# Antibody Fv design against a Bacillaceae DUF1659 domain-containing protein

Target sequence (residues carry no prefix): MAVAEKVNSRLSLVLDDGNDLMTGKALYKTKSFNNVKPEATSDQLYVIATAVAGLQERPLYNVERQDEYDITQE

Starting Fv (heavy chain H: and light chain L:, each numbered sequentially): VH: EVQLVESGPSLVKPSQTLSLTCSVTGDSVTRGHWNWIRKFPGNKLEFMGYITPDGLTIYKPSLKSRISITRDTSKNQYFLQLNSVTAEDTATYYCARGRYNRPLQIFAMDYWGQGTSVTVSS VL: DIQMTQTTSSLSASLGDGITISCRASQDIRKRLNWYQQKPDGTVKLLIYYASNLQSGVPSRFSGSGSGTDYSLTISNLEQEDIATYFCQQDFNLPLTFGGGTKLEIK

The predicted pose of the binder on its target:
Amino acid sequence: MAVAEKVNSRLSLVLDDGNDLMTGKALYKTKSFNNVKPEATSDQLYVIATAVAGLQERPLYNVERQDEYDITQE
Amino acid sequence: EVQLVESGPSLVKPSQTLSLTCSVTGDSVTRGHWNWIRKFPGNKLEFMGYITPDGLTIYKPSLKSRISITRDTSKNQYFLQLNSVTAEDTATYYCARGRYNRPLQIFAMDYWGQGTSVTVSS
Amino acid sequence: DIQMTQTTSSLSASLGDGITISCRASQDIRKRLNWYQQKPDGTVKLLIYYASNLQSGVPSRFSGSGSGTDYSLTISNLEQEDIATYFCQQDFNLPLTFGGGTKLEIK
């Protein structure tokens, strides 16, 4: 039977870079943190994201998480 | 010298469409970003939308269902249509040229028309 | 939407004085702030763009400053022609939004 184990996480802060008024499109800047512990909770990540965003010039638009799993046969 | 002049009716009945014209001299409506702004009683200014050099329109979301901005390049004019007006649309309406240039860090309305007063009343 | 706040709705000052008009944004707008003058006859004129750049043809007694959420327009050596309402406006996000205005009167 195959099992999946979460082995890594990436936290990404999507920062608002305003609108390009020439085209009307929203612009974003993404800052990412690799090797986040897999057991970190969404609440923990959000607290960290908002603290880091407070040190950034650009406002925080979104907080994203990407998880990596190992799939193995047991 | 760039000049903008608003024209259109000063009185519109509720539920009708408000139609305004901005006549532009000294620049082409195919260049620049052409805005409509209105000023309510009590001095509150509201951005309504603009049309880009490529003909793309950008609207304030709360107006998007009722607003249309178009242009006539042969007459060097651009237009506002606001559908289903109510007394809350009573305002002075301005056209304004947006000089929107990201490389130059300019995002300002550098020429405005004199404004045209519009009352929505039965 | 980004809220722009001008807490002072009116000011009175004497000819030759200096005044400062404040404007606060509800979020960091990275100096994407313009100042406009509306004369009593209704005409509107751009004064300052990108927080501190003086528009061509505007007297040097006008200046702008600020960053982040807090911005100011300073008018030195007031003249009669400066009787007007002054609006700040952010251009960082759509929709573009304006402050409530500050009316300047000369006593």

All structures and binding outcomes here are computed predictions, not experimental measurements.

## 1. H:Thr52Trp + L:Phe92Thr

With H:Thr52Trp + L:Phe92Thr, the Fv is predicted to bind far worse than the starting baseline. In that baseline, H:Thr52 (CDR-H2) only grazes Met22, while L:Phe92 (CDR-L3) lies against Asp16, Asp17, Gly18 and Pro59. The candidate cannot be placed reliably. Losing the aromatic ring is a plausible cause, but the bulky tryptophan may contribute.

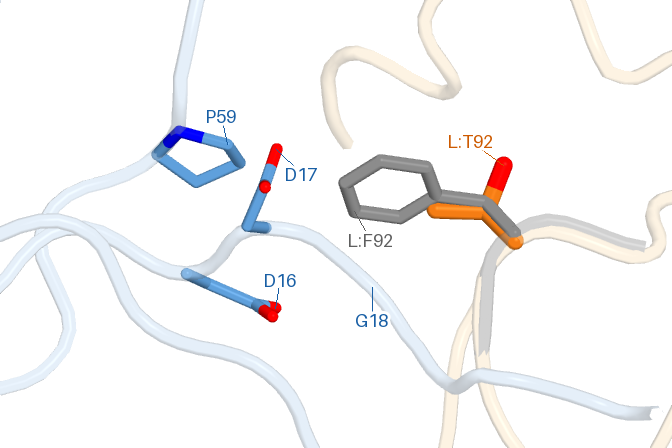
L:Phe92Thr laid onto the baseline pose near Asp16, Asp17, Gly18 and Pro59, with the old side chain gray, the new one orange and target residues blue. Here and below, any dashes link polar atoms that lie close in one sampled model; the text goes by what most predictions agree on, which may be fewer bonds.

## 2. H:Asn101Asp + L:Lys31Asn

The H:Asn101Asp + L:Lys31Asn candidate is expected to associate less readily than the baseline. H:Asn101 (CDR-H3) brushes Met22, whereas aspartate makes no lasting contact, nor does either residue at L:31 (CDR-L1). Elsewhere, packing shifts toward Met22 and Thr23, and H:His33 loses its hydrogen bond to the Met22 backbone. These changes implicate neither mutation clearly.

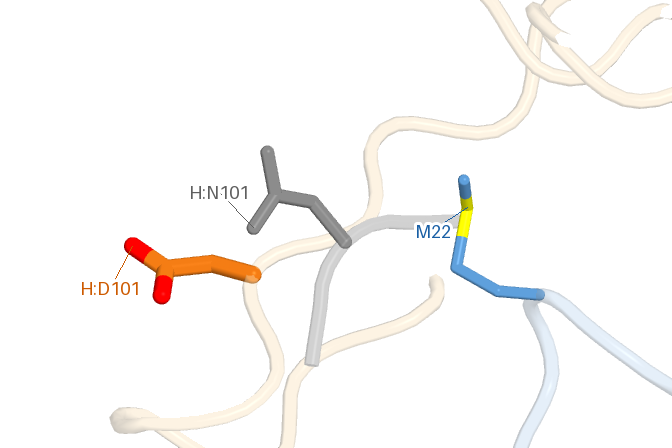
H:Asn101Asp beside target Met22.

## 3. L:Asp91Tyr

With L:Asp91Tyr, predicted association seems to hold, and the baseline stays. The CDR-L3 aspartate hardly reaches Leu21, whereas tyrosine rests against it. H:Tyr50 also gains contact with Leu21, but L:Leu96 loses it, so gains and losses may cancel.

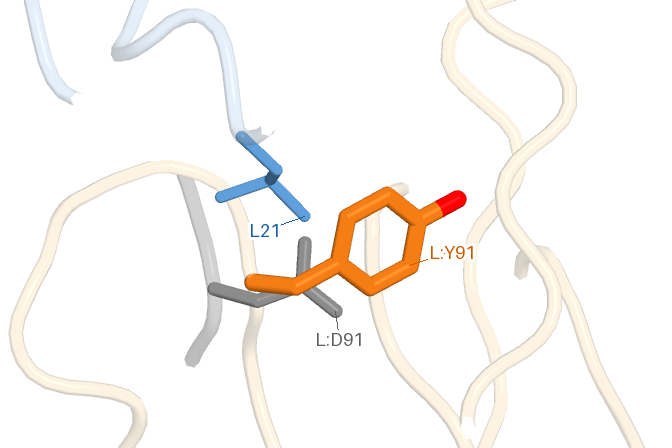
L:Asp91Tyr beside target Leu21.

## 4. L:Arg30Ser

With L:Arg30Ser in place, modelled binding is far worse. L:Arg30 (CDR-L1) forms a salt bridge with Glu57 and lies against Arg58 despite their like charges. The serine candidate has no dependable pose, suggesting that this particular baseline relies on the arginine as an anchor.

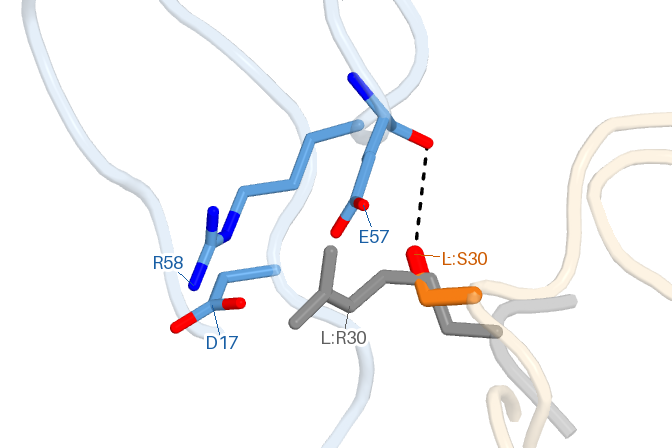
L:Arg30Ser with target Asp17, Glu57 and Arg58.

## 5. L:Lys31Asn

The L:Lys31Asn candidate is predicted to associate less readily than the baseline. Neither side chain touches the target consistently, so contacts do not explain the result. The lost positive charge may matter near this acidic site, and could also account for candidate 2.

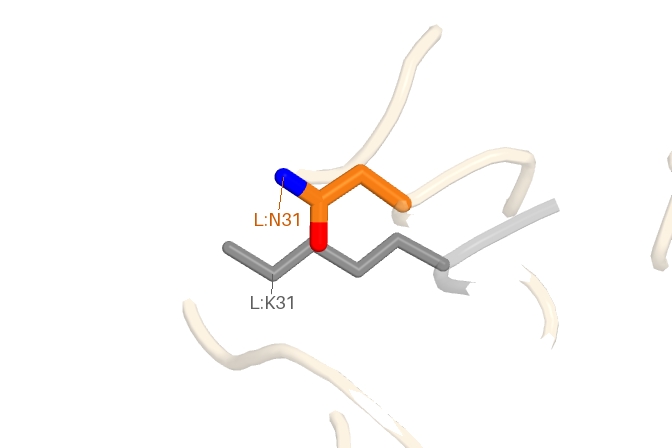
L:Lys31Asn, with no target residue close enough to draw.

## 6. H:Arg102Tyr + L:Arg30Ser

With H:Arg102Tyr + L:Arg30Ser, computed association deteriorates sharply. The pair removes the arginines that bridge to Asp17 from CDR-H3 and to Glu57 from CDR-L1, and no reliable pose emerges. The serine alone is already very costly in this baseline, so the tyrosine's effect is unknown.

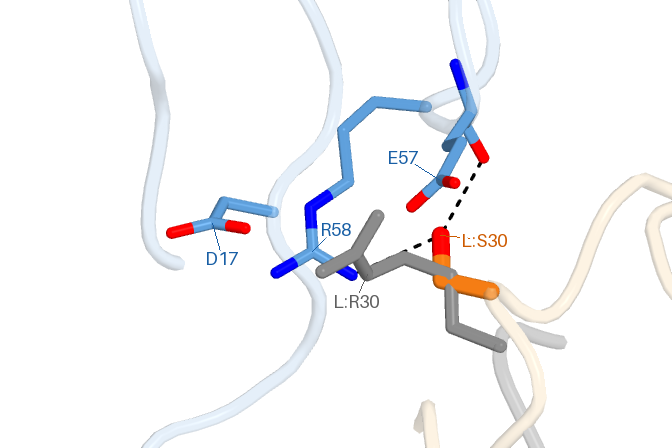
L:Arg30Ser near target Asp17, Glu57 and Arg58.

## 7. L:Asn93Thr

With L:Asn93Thr, the Fv is expected to bind far worse. L:Asn93 (CDR-L3) hydrogen-bonds to Asn19, and the candidate's placement is uncertain. Threonine branches close to the backbone, so it may fail to reach a polar partner or may distort the loop.

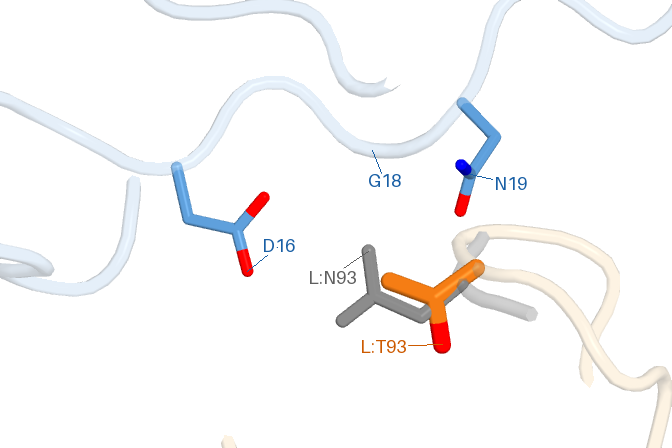
L:Asn93Thr with target Asp16, Gly18 and Asn19.

## 8. H:Phe107Val + L:Leu94Arg

The H:Phe107Val + L:Leu94Arg candidate is predicted to associate far less readily than the baseline. H:Phe107 (CDR-H3) and L:Leu94 (CDR-L3) both press on Leu21, and L:Leu94 also contacts Asn19 and Gly24. No trustworthy pose results. Shrinking one side chain and charging the other probably spoils the hydrophobic surroundings of Leu21, though their effects cannot be separated.

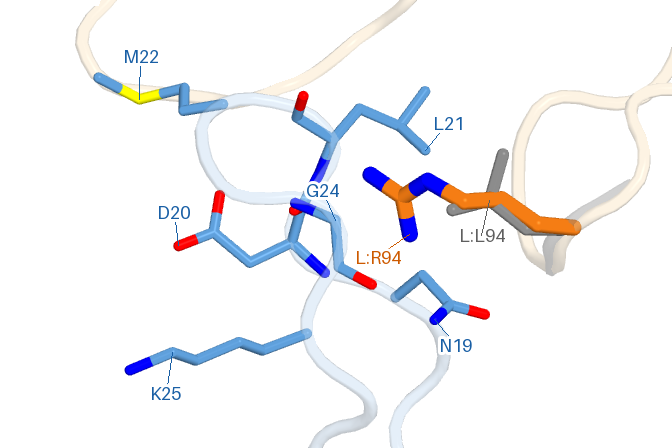
L:Leu94Arg laid onto the baseline pose, with target residues including Asn19, Leu21 and Gly24.

## 9. L:Asp91Ile + L:Asn93His

With L:Asp91Ile + L:Asn93His, predicted association improves, and this candidate becomes the baseline. L:His93 exchanges the hydrogen bond to Asn19 for one to Asp16 and settles against Gly18, where the lack of a side chain leaves room for a ring. L:Ile91 only skims Leu21, as aspartate does, but removes a negative charge beside it. Either mutation could be responsible.

Elsewhere, H:His33 moves its hydrogen bond from the Met22 backbone to that of Leu21, and L:Arg30 gives up its salt bridge with Glu57.

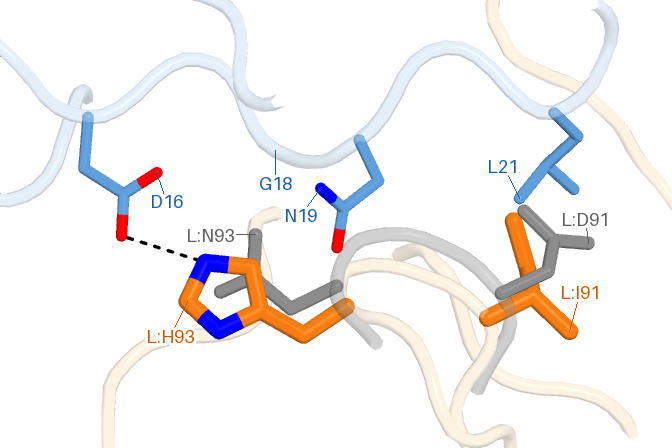
L:Asp91Ile + L:Asn93His with target Asp16, Gly18, Asn19 and Leu21.

## 10. H:Pro53Lys + L:Arg30Gln

With H:Pro53Lys + L:Arg30Gln, modelled binding is about the same, and neither mutation is kept. At H:53 (CDR-H2), lysine contacts Met22 as proline does. In the current baseline, L:Arg30 bridges to Asp17 and hydrogen-bonds to the Glu57 backbone. Glutamine keeps that hydrogen bond and removes the like charge beside Arg58. L:Arg32 takes over the Asp17 salt bridge, which may compensate for its loss at L:30.

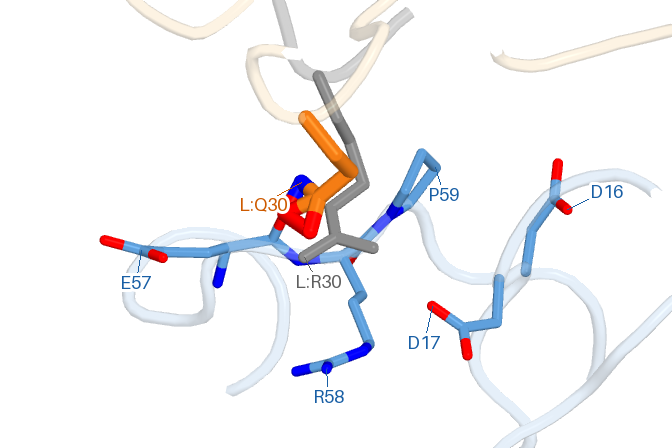
L:Arg30Gln with target Asp16, Asp17, Glu57, Arg58 and Pro59.

## 11. H:Arg102Lys + L:Asp28His

The H:Arg102Lys + L:Asp28His candidate is expected to associate about as readily as the baseline, which stays. H:Arg102 now pairs with Asp20, and lysine preserves that salt bridge, although H:Tyr100 loses its hydrogen bond to the same residue. At L:28 (CDR-L1), both side chains rest on Pro59. Each replacement appears to do its predecessor's main job.

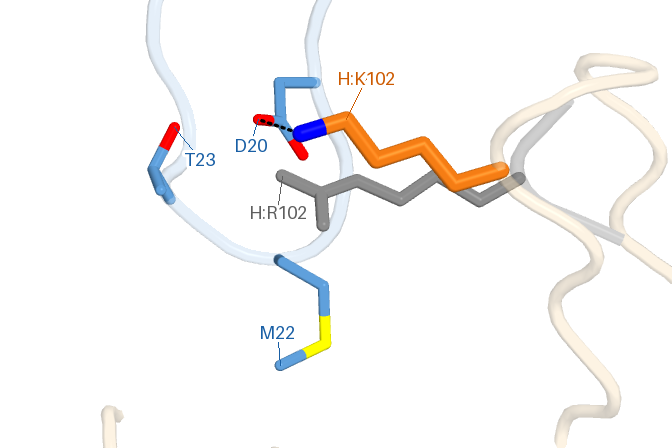
H:Arg102Lys with target Asp20, Met22 and Thr23.

## 12. L:Arg30Lys

With L:Arg30Lys, computed association seems to hold, leaving the baseline unchanged. Lysine keeps both the Asp17 salt bridge and the like charge near Arg58. It loses the hydrogen bond to the Glu57 backbone and the packing against Arg58 and Pro59, apparently at little net cost.

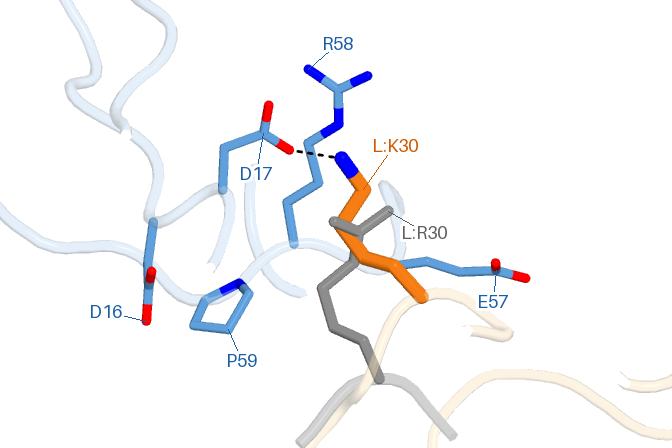
L:Arg30Lys with target Asp16, Asp17, Glu57, Arg58 and Pro59.

## 13. L:Arg30Ser

With L:Arg30Ser, the Fv is predicted to bind better, and the mutation joins the baseline. Serine gives up the Asp17 salt bridge but keeps the hydrogen bond to the Glu57 backbone. L:Lys31 gains a salt bridge with Glu57, H:Asp54 reaches Met22, and H:Gln105 moves from Asp17 to Leu27.

Relief of repulsion from Arg58 is unlikely to be the whole reason, since glutamine offers that too. A small side chain may also let its neighbors engage. The contrast with candidate 4 suggests that the two CDR-L3 mutations make the arginine dispensable.

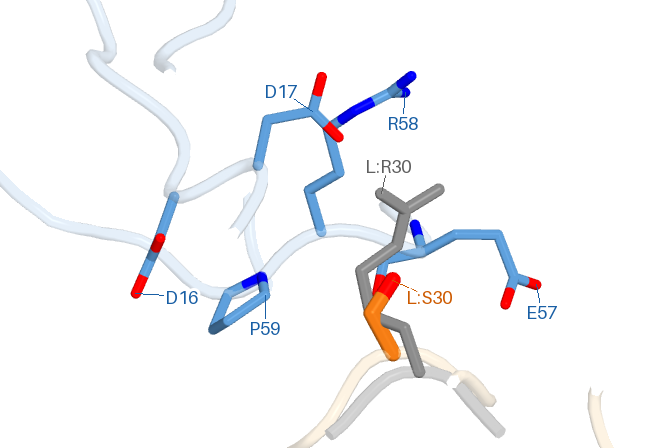
L:Arg30Ser with target Asp16, Asp17, Glu57, Arg58 and Pro59.

## 14. H:Tyr50Asn

The H:Tyr50Asn candidate is predicted to associate about as readily as the baseline and is not kept. H:Tyr50 (CDR-H2) lies against Leu21 and hydrogen-bonds to its backbone, while asparagine makes no stable contact. H:Ile58 comes into contact with Leu21, perhaps covering the loss.

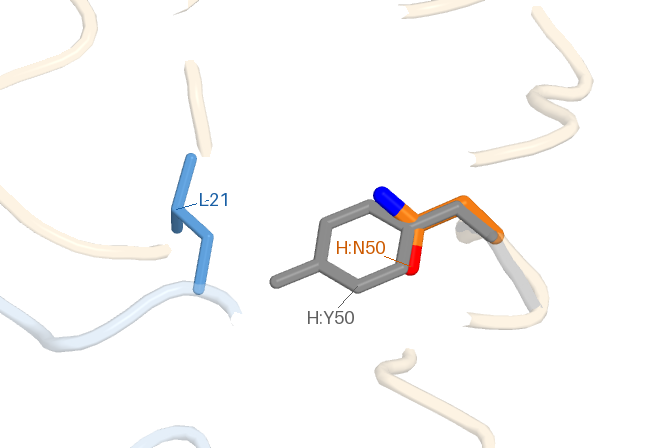
H:Tyr50Asn beside target Leu21.

## 15. L:Ser30Glu

With L:Ser30Glu, modelled association deteriorates. Glutamate forms a salt bridge with Arg58, but the hydrogen bond to the Glu57 backbone disappears, along with the L:Lys31 salt bridge and some heavy-chain packing on Leu21 and Met22. The new charge pair seems to be worth less than the contacts it displaces.

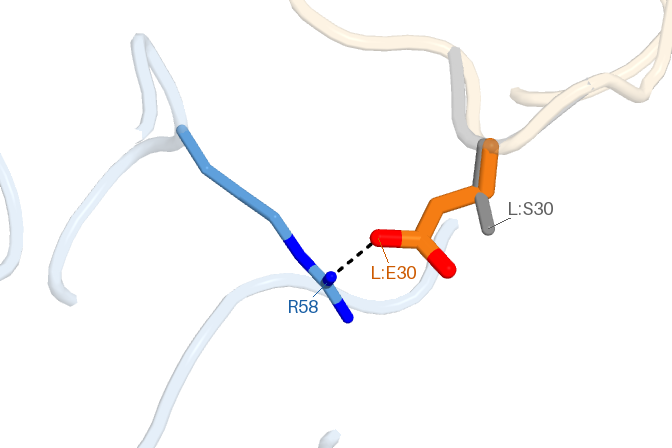
L:Ser30Glu beside target Arg58, with the baseline Fv laid onto the new pose.

## 16. H:Pro53Gly + L:Ser30Phe

With H:Pro53Gly + L:Ser30Phe, the Fv is expected to bind far worse. Phenylalanine spreads over Glu57, Arg58 and Pro59 but lacks serine's hydrogen bond. Glycine loses proline's contact with Met22, and neighboring H:Thr52 and H:Asp54 let go too, possibly because CDR-H2 becomes more flexible. Either mutation could drive the decline.

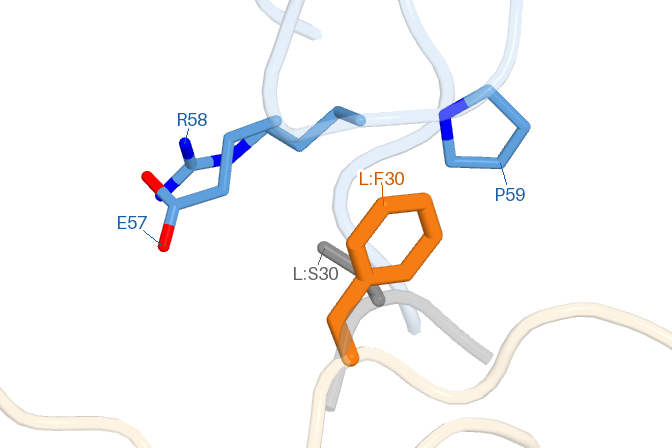
L:Ser30Phe with target Glu57, Arg58 and Pro59.

## 17. H:Leu56Ala + L:Ser30Arg

The H:Leu56Ala + L:Ser30Arg candidate is predicted to associate less readily than the baseline. H:Leu56 (CDR-H2) rests on Thr23, whereas alanine merely brushes Met22. Arginine regains the Asp17 salt bridge and again puts a like charge near Arg58, while L:Lys31 loses its bridge to Glu57. Reversing candidate 13 could suffice to explain this, so alanine's share is unclear.

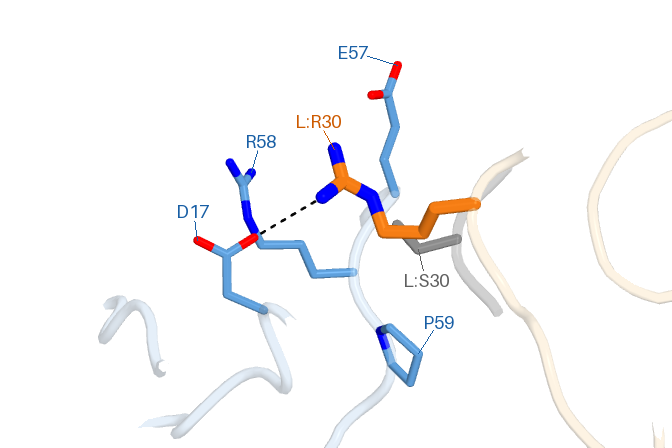
L:Ser30Arg with target Asp17, Glu57, Arg58 and Pro59.

## Final design

The best design is candidate 13: VH: EVQLVESGPSLVKPSQTLSLTCSVTGDSVTRGHWNWIRKFPGNKLEFMGYITPDGLTIYKPSLKSRISITRDTSKNQYFLQLNSVTAEDTATYYCARGRYNRPLQIFAMDYWGQGTSVTVSS VL: DIQMTQTTSSLSASLGDGITISCRASQDISKRLNWYQQKPDGTVKLLIYYASNLQSGVPSRFSGSGSGTDYSLTISNLEQEDIATYFCQQIFHLPLTFGGGTKLEIK

It carries L:Arg30Ser + L:Asp91Ile + L:Asn93His and is predicted to bind far better than the starting Fv, with moderate confidence in the modelled interface.

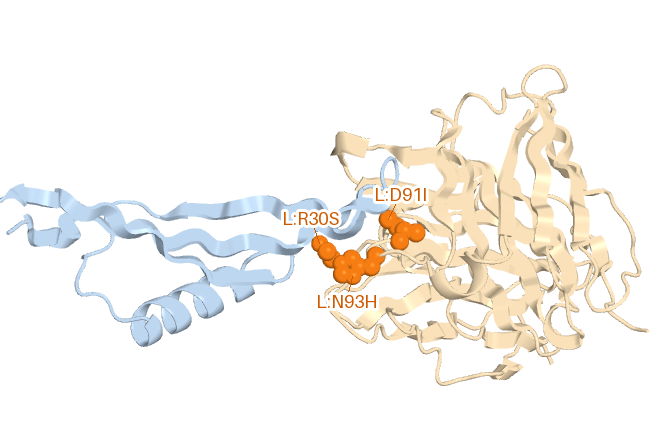
The final complex, with the target pale blue, the Fv pale orange and side chains that differ from the start as orange spheres.

## What this target wants from a binder

The predictions favor hydrophobic and aromatic cover for the target loop at Leu21 and Met22. H:His33, H:Tyr50, H:Tyr100, H:Phe107 and L:Leu94 surround Leu21, although H:Tyr50 appears replaceable. CDR-H2 covers Met22 and Thr23.

Along Asp16 to Asp20, they favor aromatic packing from L:Phe92, a hydrogen-bonding ring at L:His93 (tested only with L:Ile91), and positive partners for the acids: L:Arg32 for Asp17, and arginine or lysine at H:102 for Asp20. Near Glu57, they favor small, polar L:Ser30 beside L:Lys31, but only once the CDR-L3 mutations are present.

They disfavor threonine at L:93, asparagine at L:31 and glutamate at L:30. Paired mutations also caution, less conclusively, against shrinking L:Phe92 or H:Phe107, charging L:Leu94, placing glycine at H:53, or adding a bulky ring at H:52 or L:30.